# Editing a minibinder against L-2,4-diaminobutyric acid acetyltransferase

The target was L-2,4-diaminobutyric acid acetyltransferase from Paenibacillus.

Target sequence: MDIRSICKGDASRILRFVEQCGPYVVAHNLYVYWMLENYYASTCKVVEIDNEIIGFVSGMPSADKLSLFIWQICIHQDYRNQGIATLLLDSSIFSAREKGYQFMDLTISKGNMASQMFFEKYVQTKQISIVEKLEQNIGDSTEIIFKYRL

Starting binder sequence: MTLKEITKEKLKDFKDFTPKEKEEAFKEIGKEVAKKVKKNGSLTKKEKEEVYELLLDAAEDLVDESGGIQTKEAKKINKALGKLVFLVKNN

Predicted structure:
């Protein structure tokens, strides 16, 4: 099982993987994953088993470059509840600290209870301190915006 | 049967459930929790912790974040889960 940054040629593989993550995730068009591999590769990671992608996390630097924004995370449904989401987040945080990011930012839809429960447990277990928690209406969605200190 | 045993049974093989079955499992657990609250007036601290931990395990199967966008199926499942978590925490 290998965790690595994404690279050139990954976009179509990642899109197919996201499309197969079951009925809960929205796959974006190929252009989004192409953009990630070409402009944000160092902040996105995959986990592979036997050359099959089974997990993906994307992130982007904030405009002031102080935060790593975690955007999309998907785990293959046959590999869930095995700590793989935790491994991806741990790897992303380690890389973010190494590169000098001060914060990890993420948004979770107010109606996404499963993700709220997961991230609450994750940060509690890792003893990661919250700096800010806001709610904001963004389009038709109410988002909870979290900022954590790294 | 304890709430722990009921919850564990309703979530058995949860990974293999269809989206509708996942939604219904949370609703069915909610009905059983409501019955216990009606009978006993409240849940014990142990009951709350045990049920919540099982719901957390099931929630990890559902973890996905796509920039604030959820499918219709995910929204229904999370609505049922949210109601259940509220019931457990507030009784």

Every structure and outcome described here was computed, and none was measured in a laboratory.

## p.Gly82Ala

Gly82, in the binder's fourth helix, only grazed the target's Met113. With alanine there, the modelled interaction was essentially unchanged. The added methyl group rested against Met113, apparently to little effect, and the starting design remained the parent sequence.

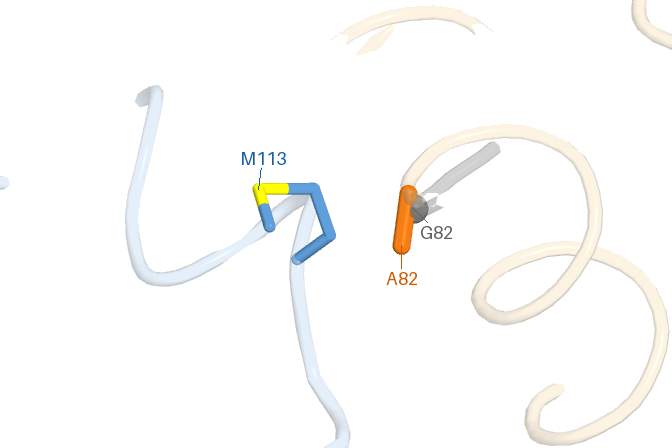
The p.Gly82Ala edit beside target Met113, with old side chains gray, new ones orange and target residues blue. Throughout, dashed lines are the polar contacts of just the one model drawn; the discussion ignores those that don't recur across predictions.

## p.Asp64Glu

Asp64, in the binder's third helix, made backbone hydrogen bonds to the target's Asn112 and Ser115. Lengthening it to glutamate gave a better predicted binder, which became the parent sequence.

The pose shifted. Glu64 lay against the target's Ile75, Arg80 and Ala85, formed a backbone-to-backbone hydrogen bond with Ile75, and used its side chain to bond to the backbone of Asn81 and Ala85. The extra methylene probably let the carboxylate reach backbone NH groups, which are good partners for a negative charge.

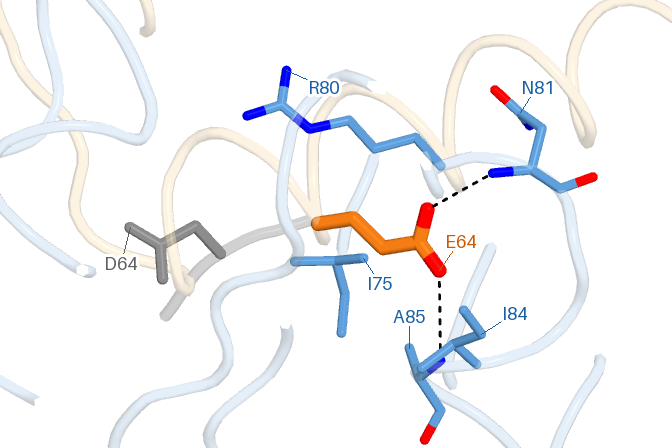
The p.Asp64Glu edit near target Ile75, Arg80, Asn81 and Ala85, with the old binder laid onto the new pose.

## p.Gly68Ser

The binder's loop residue Gly68 had only faint contact with the target's Asn112 and Ser115. The serine mutant was neither a better nor a poorer predicted binder, and was set aside. Ser68 hydrogen-bonded to the backbone of the target's Trp71, a gain perhaps offset by the cost of taking the hydroxyl out of water.

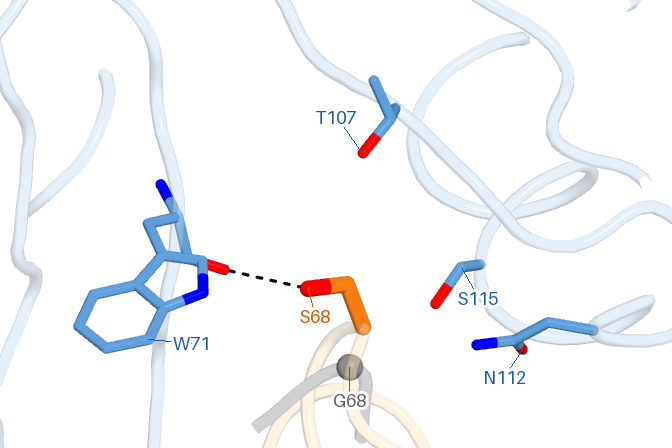
The p.Gly68Ser edit with target Trp71, Thr107, Asn112 and Ser115.

## p.Ala59Leu and p.Asp61Met

In the binder's third helix, Ala59 nestled against the target's Ala114 and Met117, while Asp61 skimmed Arg80 and Asn81. Editing both produced a far poorer predicted binder, which was dropped. The complex could not be modelled reliably, so there were no new contacts to interpret. Leucine may have been too bulky for the space at 59, but neither edit was tested alone.

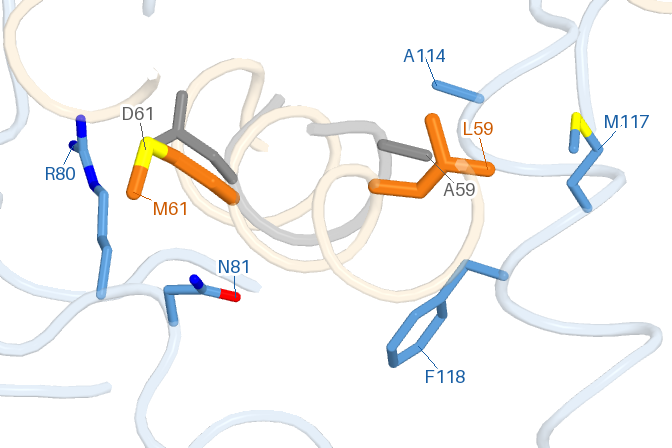
The p.Ala59Leu and p.Asp61Met edits with target Arg80, Asn81, Ala114, Met117 and Phe118.

## p.Glu65Ala

Glu65, in the binder's third helix, touched the target's Tyr24 and formed a salt bridge with Arg80. When it was trimmed to alanine, the modelled interaction got stronger, and this mutant took over as the parent sequence.

Ala65 kept the Tyr24 contact without the salt bridge, and the binder's Pro19 and Lys22 settled against the target's Pro23 and Tyr24, respectively. A smaller side chain may have eased the approach to this target loop, outweighing the lost charge pair.

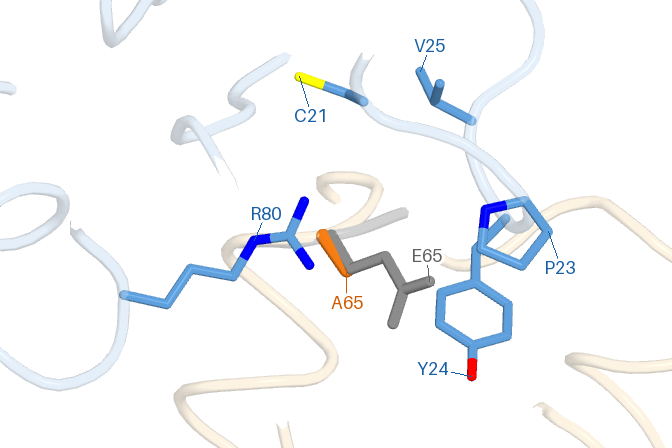
The p.Glu65Ala edit with target Pro23, Tyr24, Val25 and Arg80.

## p.Glu64Tyr

The binder's Glu64 was tucked against the target's Ile75, Arg80 and Ala85. Tyrosine in its place weakened the modelled interaction, so glutamate stayed. Tyr64 lay instead on the target's Tyr24 and Val25, with a backbone hydrogen bond to Ser115. The large, neutral ring seemed unable to occupy the carboxylate's site.

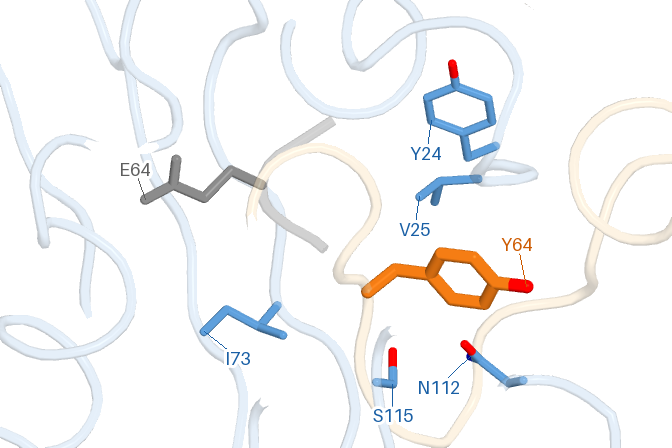
The p.Glu64Tyr edit near target Tyr24, Val25 and Ser115, with the old binder laid onto the new pose.

## p.Asn78Ile

Asn78, in the binder's fourth helix, leaned on the target's Asn112 and hydrogen-bonded to the backbone of Met113 and Ala114. Isoleucine left the modelled interaction about as strong as before and was not adopted. Ile78 kept only the Asn112 contact. New contacts from the binder's loop, including Thr71 with the target's Pro23 and Tyr24, may have made up for the missing bonds.

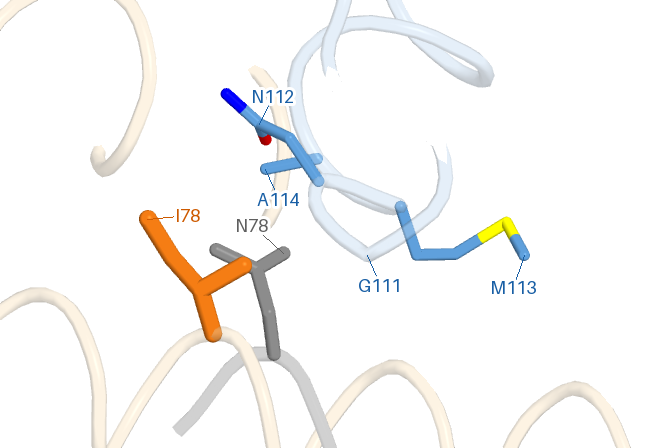
The p.Asn78Ile edit with target Gly111, Asn112, Met113 and Ala114.

## p.Glu64Ile

Here isoleucine replaced the binder's Glu64, whose side chain bonded to the backbone of the target's Asn81 and Ala85. The mutant was a poorer predicted binder and was discarded. Ile64 moved to the target's Tyr24 and Val25, and the binder's Val63 lost touch with the target's Ala114 and Ser115. Nonpolar contact apparently could not replace the carboxylate's hydrogen bonds.

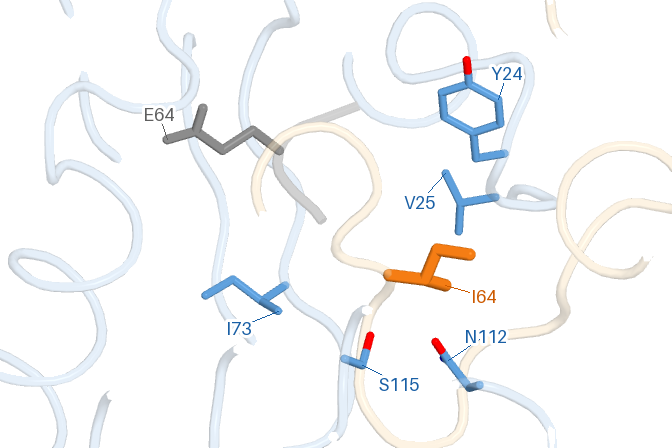
The p.Glu64Ile edit near target Tyr24, Val25 and Ser115, with the old binder laid onto the new pose.

## p.Glu64Leu and p.Asn78Phe

The binder's Glu64 and Asn78 both bonded to target backbone, the first at Asn81 and Ala85, the second at Met113 and Ala114. With leucine and phenylalanine in their places, the modelled interaction got much weaker, and the parent sequence stood.

In a shifted pose, Leu64 met the target's Tyr24 and Val25, while Phe78 met Asn112 and Ala114. Losing both sets of hydrogen bonds was a plausible cause, though each edit's share was unknown.

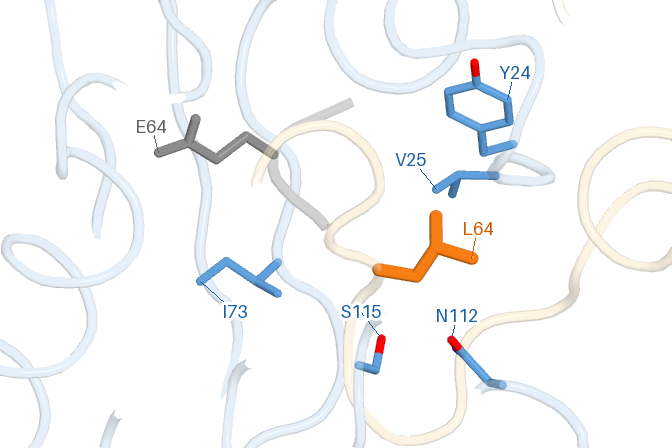
The p.Glu64Leu edit near target Tyr24, Val25 and Asn112, with the old binder laid onto the new pose.

## p.Asp61Leu

The binder's Asp61 made only marginal contact with the target's Arg80 and Asn81. Leucine made it a poorer predicted binder, and the edit was not kept. Leu61 pressed against both residues and gained a backbone hydrogen bond to Arg80. However, the binder's Glu64 lost its bond with the target's Ile75, and its Glu60 lost one with the target's Gly83. The new contacts seemed to come at the expense of more valuable ones nearby.

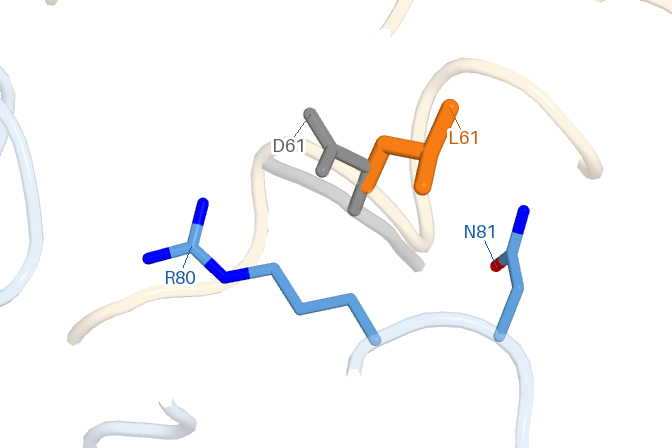
The p.Asp61Leu edit with target Arg80 and Asn81.

## p.Glu64Val

This edit put valine in place of the binder's Glu64, which spanned the target's Ile75, Arg80 and Ala85. The modelled interaction got weaker, and the mutant was left behind. Val64 rested only on the target's Val25, presumably too short and nonpolar for glutamate's role. A new salt bridge from the binder's Asp61 to the target's Arg80 did not make up the difference.

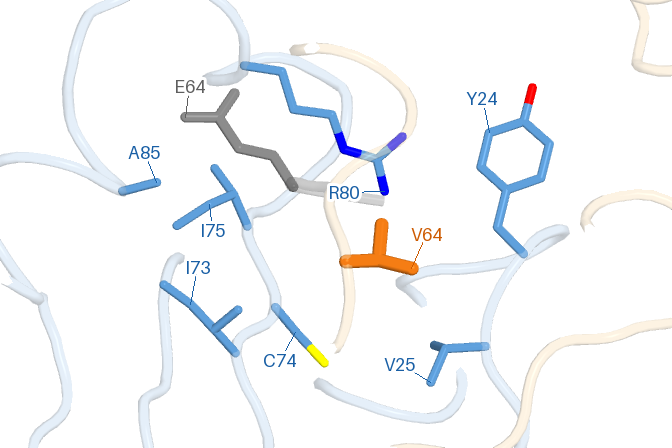
The p.Glu64Val edit with target Val25, Ile75, Arg80 and Ala85.

## p.Leu62Phe and p.Glu64Asp

Leu62, in the binder's third helix, touched the target's Ala114, while the binder's Glu64 reached the target backbone at Asn81 and Ala85. The double mutant proved a poorer predicted binder and was not carried forward.

The pose moved. Phe62 added contact with the target's Tyr24, and Asp64 returned to Asn112 and Ser115. The shorter acid was a likely contributor, but the pairing obscured phenylalanine's own effect.

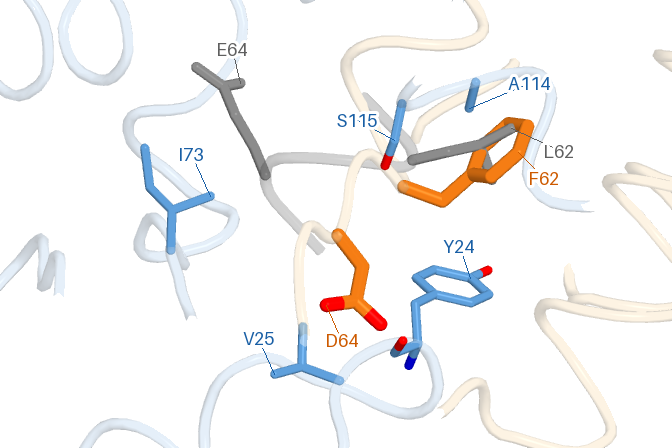
The p.Leu62Phe and p.Glu64Asp edits near target Tyr24, Ala114 and Ser115, with the old binder laid onto the new pose.

## p.Ala65Gly and p.Ile69Ala

The binder's Ala65 sat against the target's Tyr24, which the binder's loop residue Ile69 only brushed. Shrinking both strengthened the modelled interaction, making this mutant the parent sequence.

Gly65 just skirted the target's Gly22 to Val25 and Arg80, whereas Ala69 found Val26. The binder's Glu60 also gained a hydrogen bond to the target's Asn81. Less bulk may have allowed a closer fit, although neither edit could be credited alone.

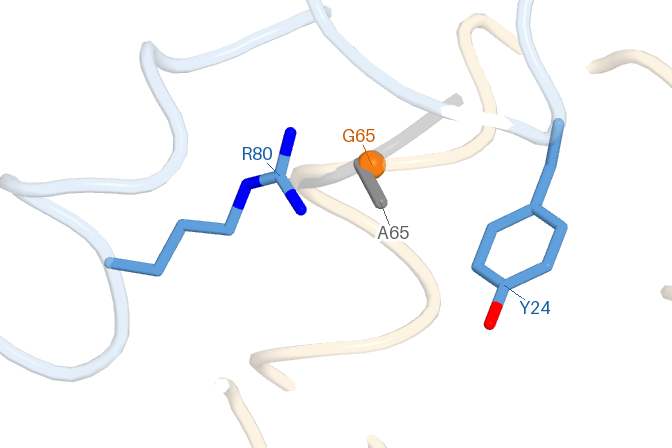
The p.Ala65Gly edit with target Tyr24 and Arg80.

## p.Ser66Phe and p.Leu81Ile

Ser66, in the binder's third helix, touched the target's Tyr24, and Leu81, in its fourth, covered the target's Met113, Ala114 and Met117. Together the edits yielded a poorer predicted binder, so both were dropped.

Phe66 still met Tyr24, but Ile81 lost Ala114. The binder's Ala74 and Val85 also parted from the target's Tyr24 and Met113, respectively. Either the large ring or isoleucine's branching close to the backbone could have disturbed the fit.

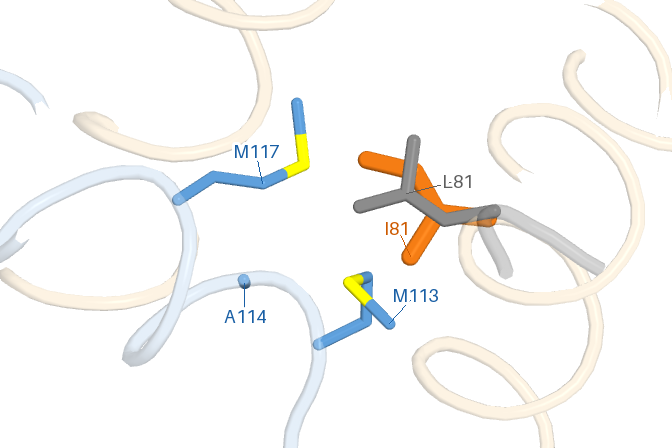
The p.Leu81Ile edit with target Met113, Ala114 and Met117.

## p.Glu64Leu and p.Asn78Ser

These edits replaced the binder's Glu64, bonded to the target's Ile75, Asn81 and Ala85, and its Asn78, bonded to the target's Met113 and Ala114. The result was a far poorer predicted binder, and the parent sequence was retained.

Leu64 lay on the target's Tyr24 and Val25, while Ser78 hardly reached Gly111, Asn112 or Met113. Again, the loss of hydrogen bonds at both positions was the likely cause, with the individual effects unresolved.

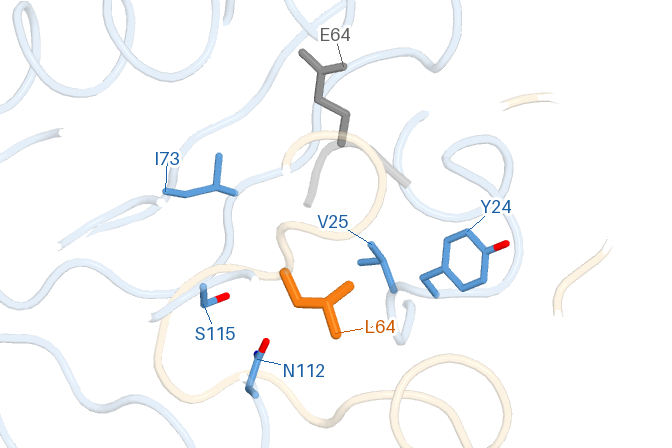
The p.Glu64Leu edit near target Tyr24, Val25 and Ser115, with the old binder laid onto the new pose.

## p.Glu73Leu

Glu73, in the binder's fourth helix, had glancing contact with the target's Tyr24. Leucine made no appreciable difference to the modelled interaction and was not taken up. Leu73 touched the target's Pro23, but the binder's Lys22 came near the target's like-charged Arg80, possibly cancelling any gain.

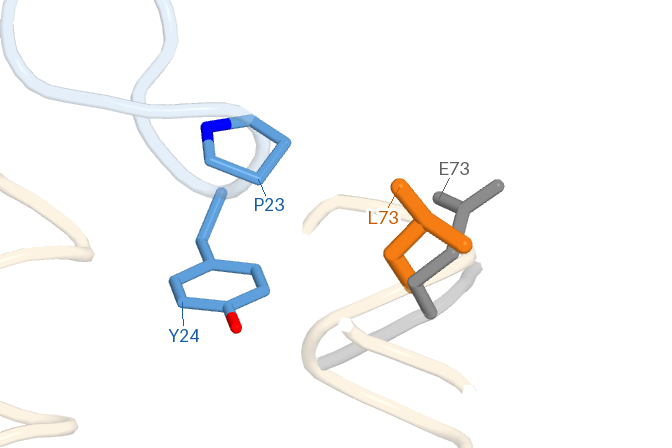
The p.Glu73Leu edit with target Pro23 and Tyr24.

## p.Glu64Asp

This edit alone shortened the binder's Glu64, which reached the backbone of the target's Asn81 and Ala85. The modelled interaction got weaker, and glutamate was kept. The pose shifted, with Asp64 touching the target's Val25 and bonding to Asn112 and Ser115. Since the charge was unchanged, side-chain length appeared to matter too.

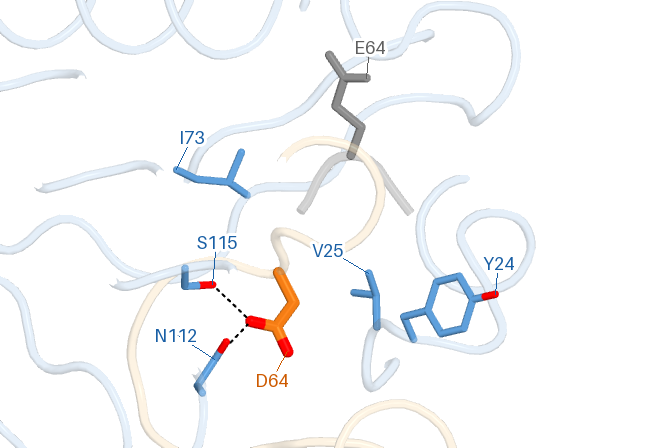
The p.Glu64Asp edit near target Val25, Asn112 and Ser115, with the old binder laid onto the new pose.

## The final design

The best design carried p.Asp64Glu, p.Glu65Gly (by way of alanine) and p.Ile69Ala. It was a far better predicted binder than the start, with a confidently modelled interface.

Final binder sequence: MTLKEITKEKLKDFKDFTPKEKEEAFKEIGKEVAKKVKKNGSLTKKEKEEVYELLLDAAEDLVEGSGGAQTKEAKKINKALGKLVFLVKNN

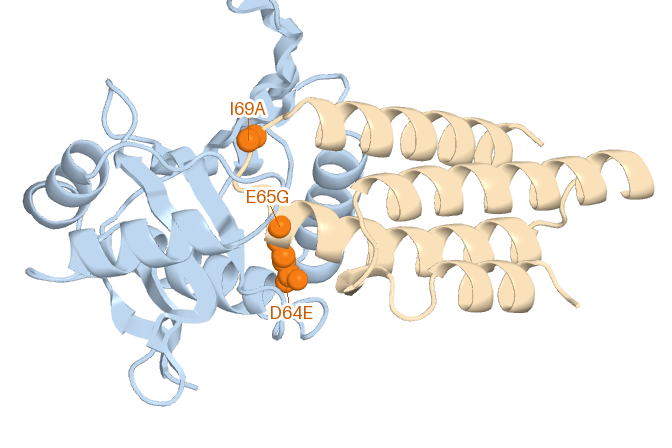
The final complex, with the target pale blue, the binder pale orange and side chains that differ from the start as orange spheres.

## What the predictions favored

Above all, the predictions favored glutamate at binder position 64, with the length and charge to engage the target backbone at Asn81 and Ala85. Aspartate, tyrosine, isoleucine and valine each fared worse. They also favored a small residue at binder position 65, near the target's Tyr24, with glycine there and alanine at 69 the best combination tried.

The binder's Tyr52, Leu56, Ala59, Leu62, Val63, Leu81 and Val85 supplied nonpolar cover for the target helix from Met113 to Lys121, while its Pro19, Ser66, Thr71, Ala74 and Ile77 surrounded the target's Tyr24. The binder's Glu60, Gly67 and Asn78 added hydrogen bonds, although isoleucine was tolerated at 78. Most of these positions were never edited alone, so their roles were inferred from contacts.

Extra contact for its own sake was not favored: it brought nothing at binder positions 68, 73 and 82, and leucine at 61 weakened the modelled interaction. The edits most clearly to avoid were those that removed the binder's Glu64 or pulled it from its site.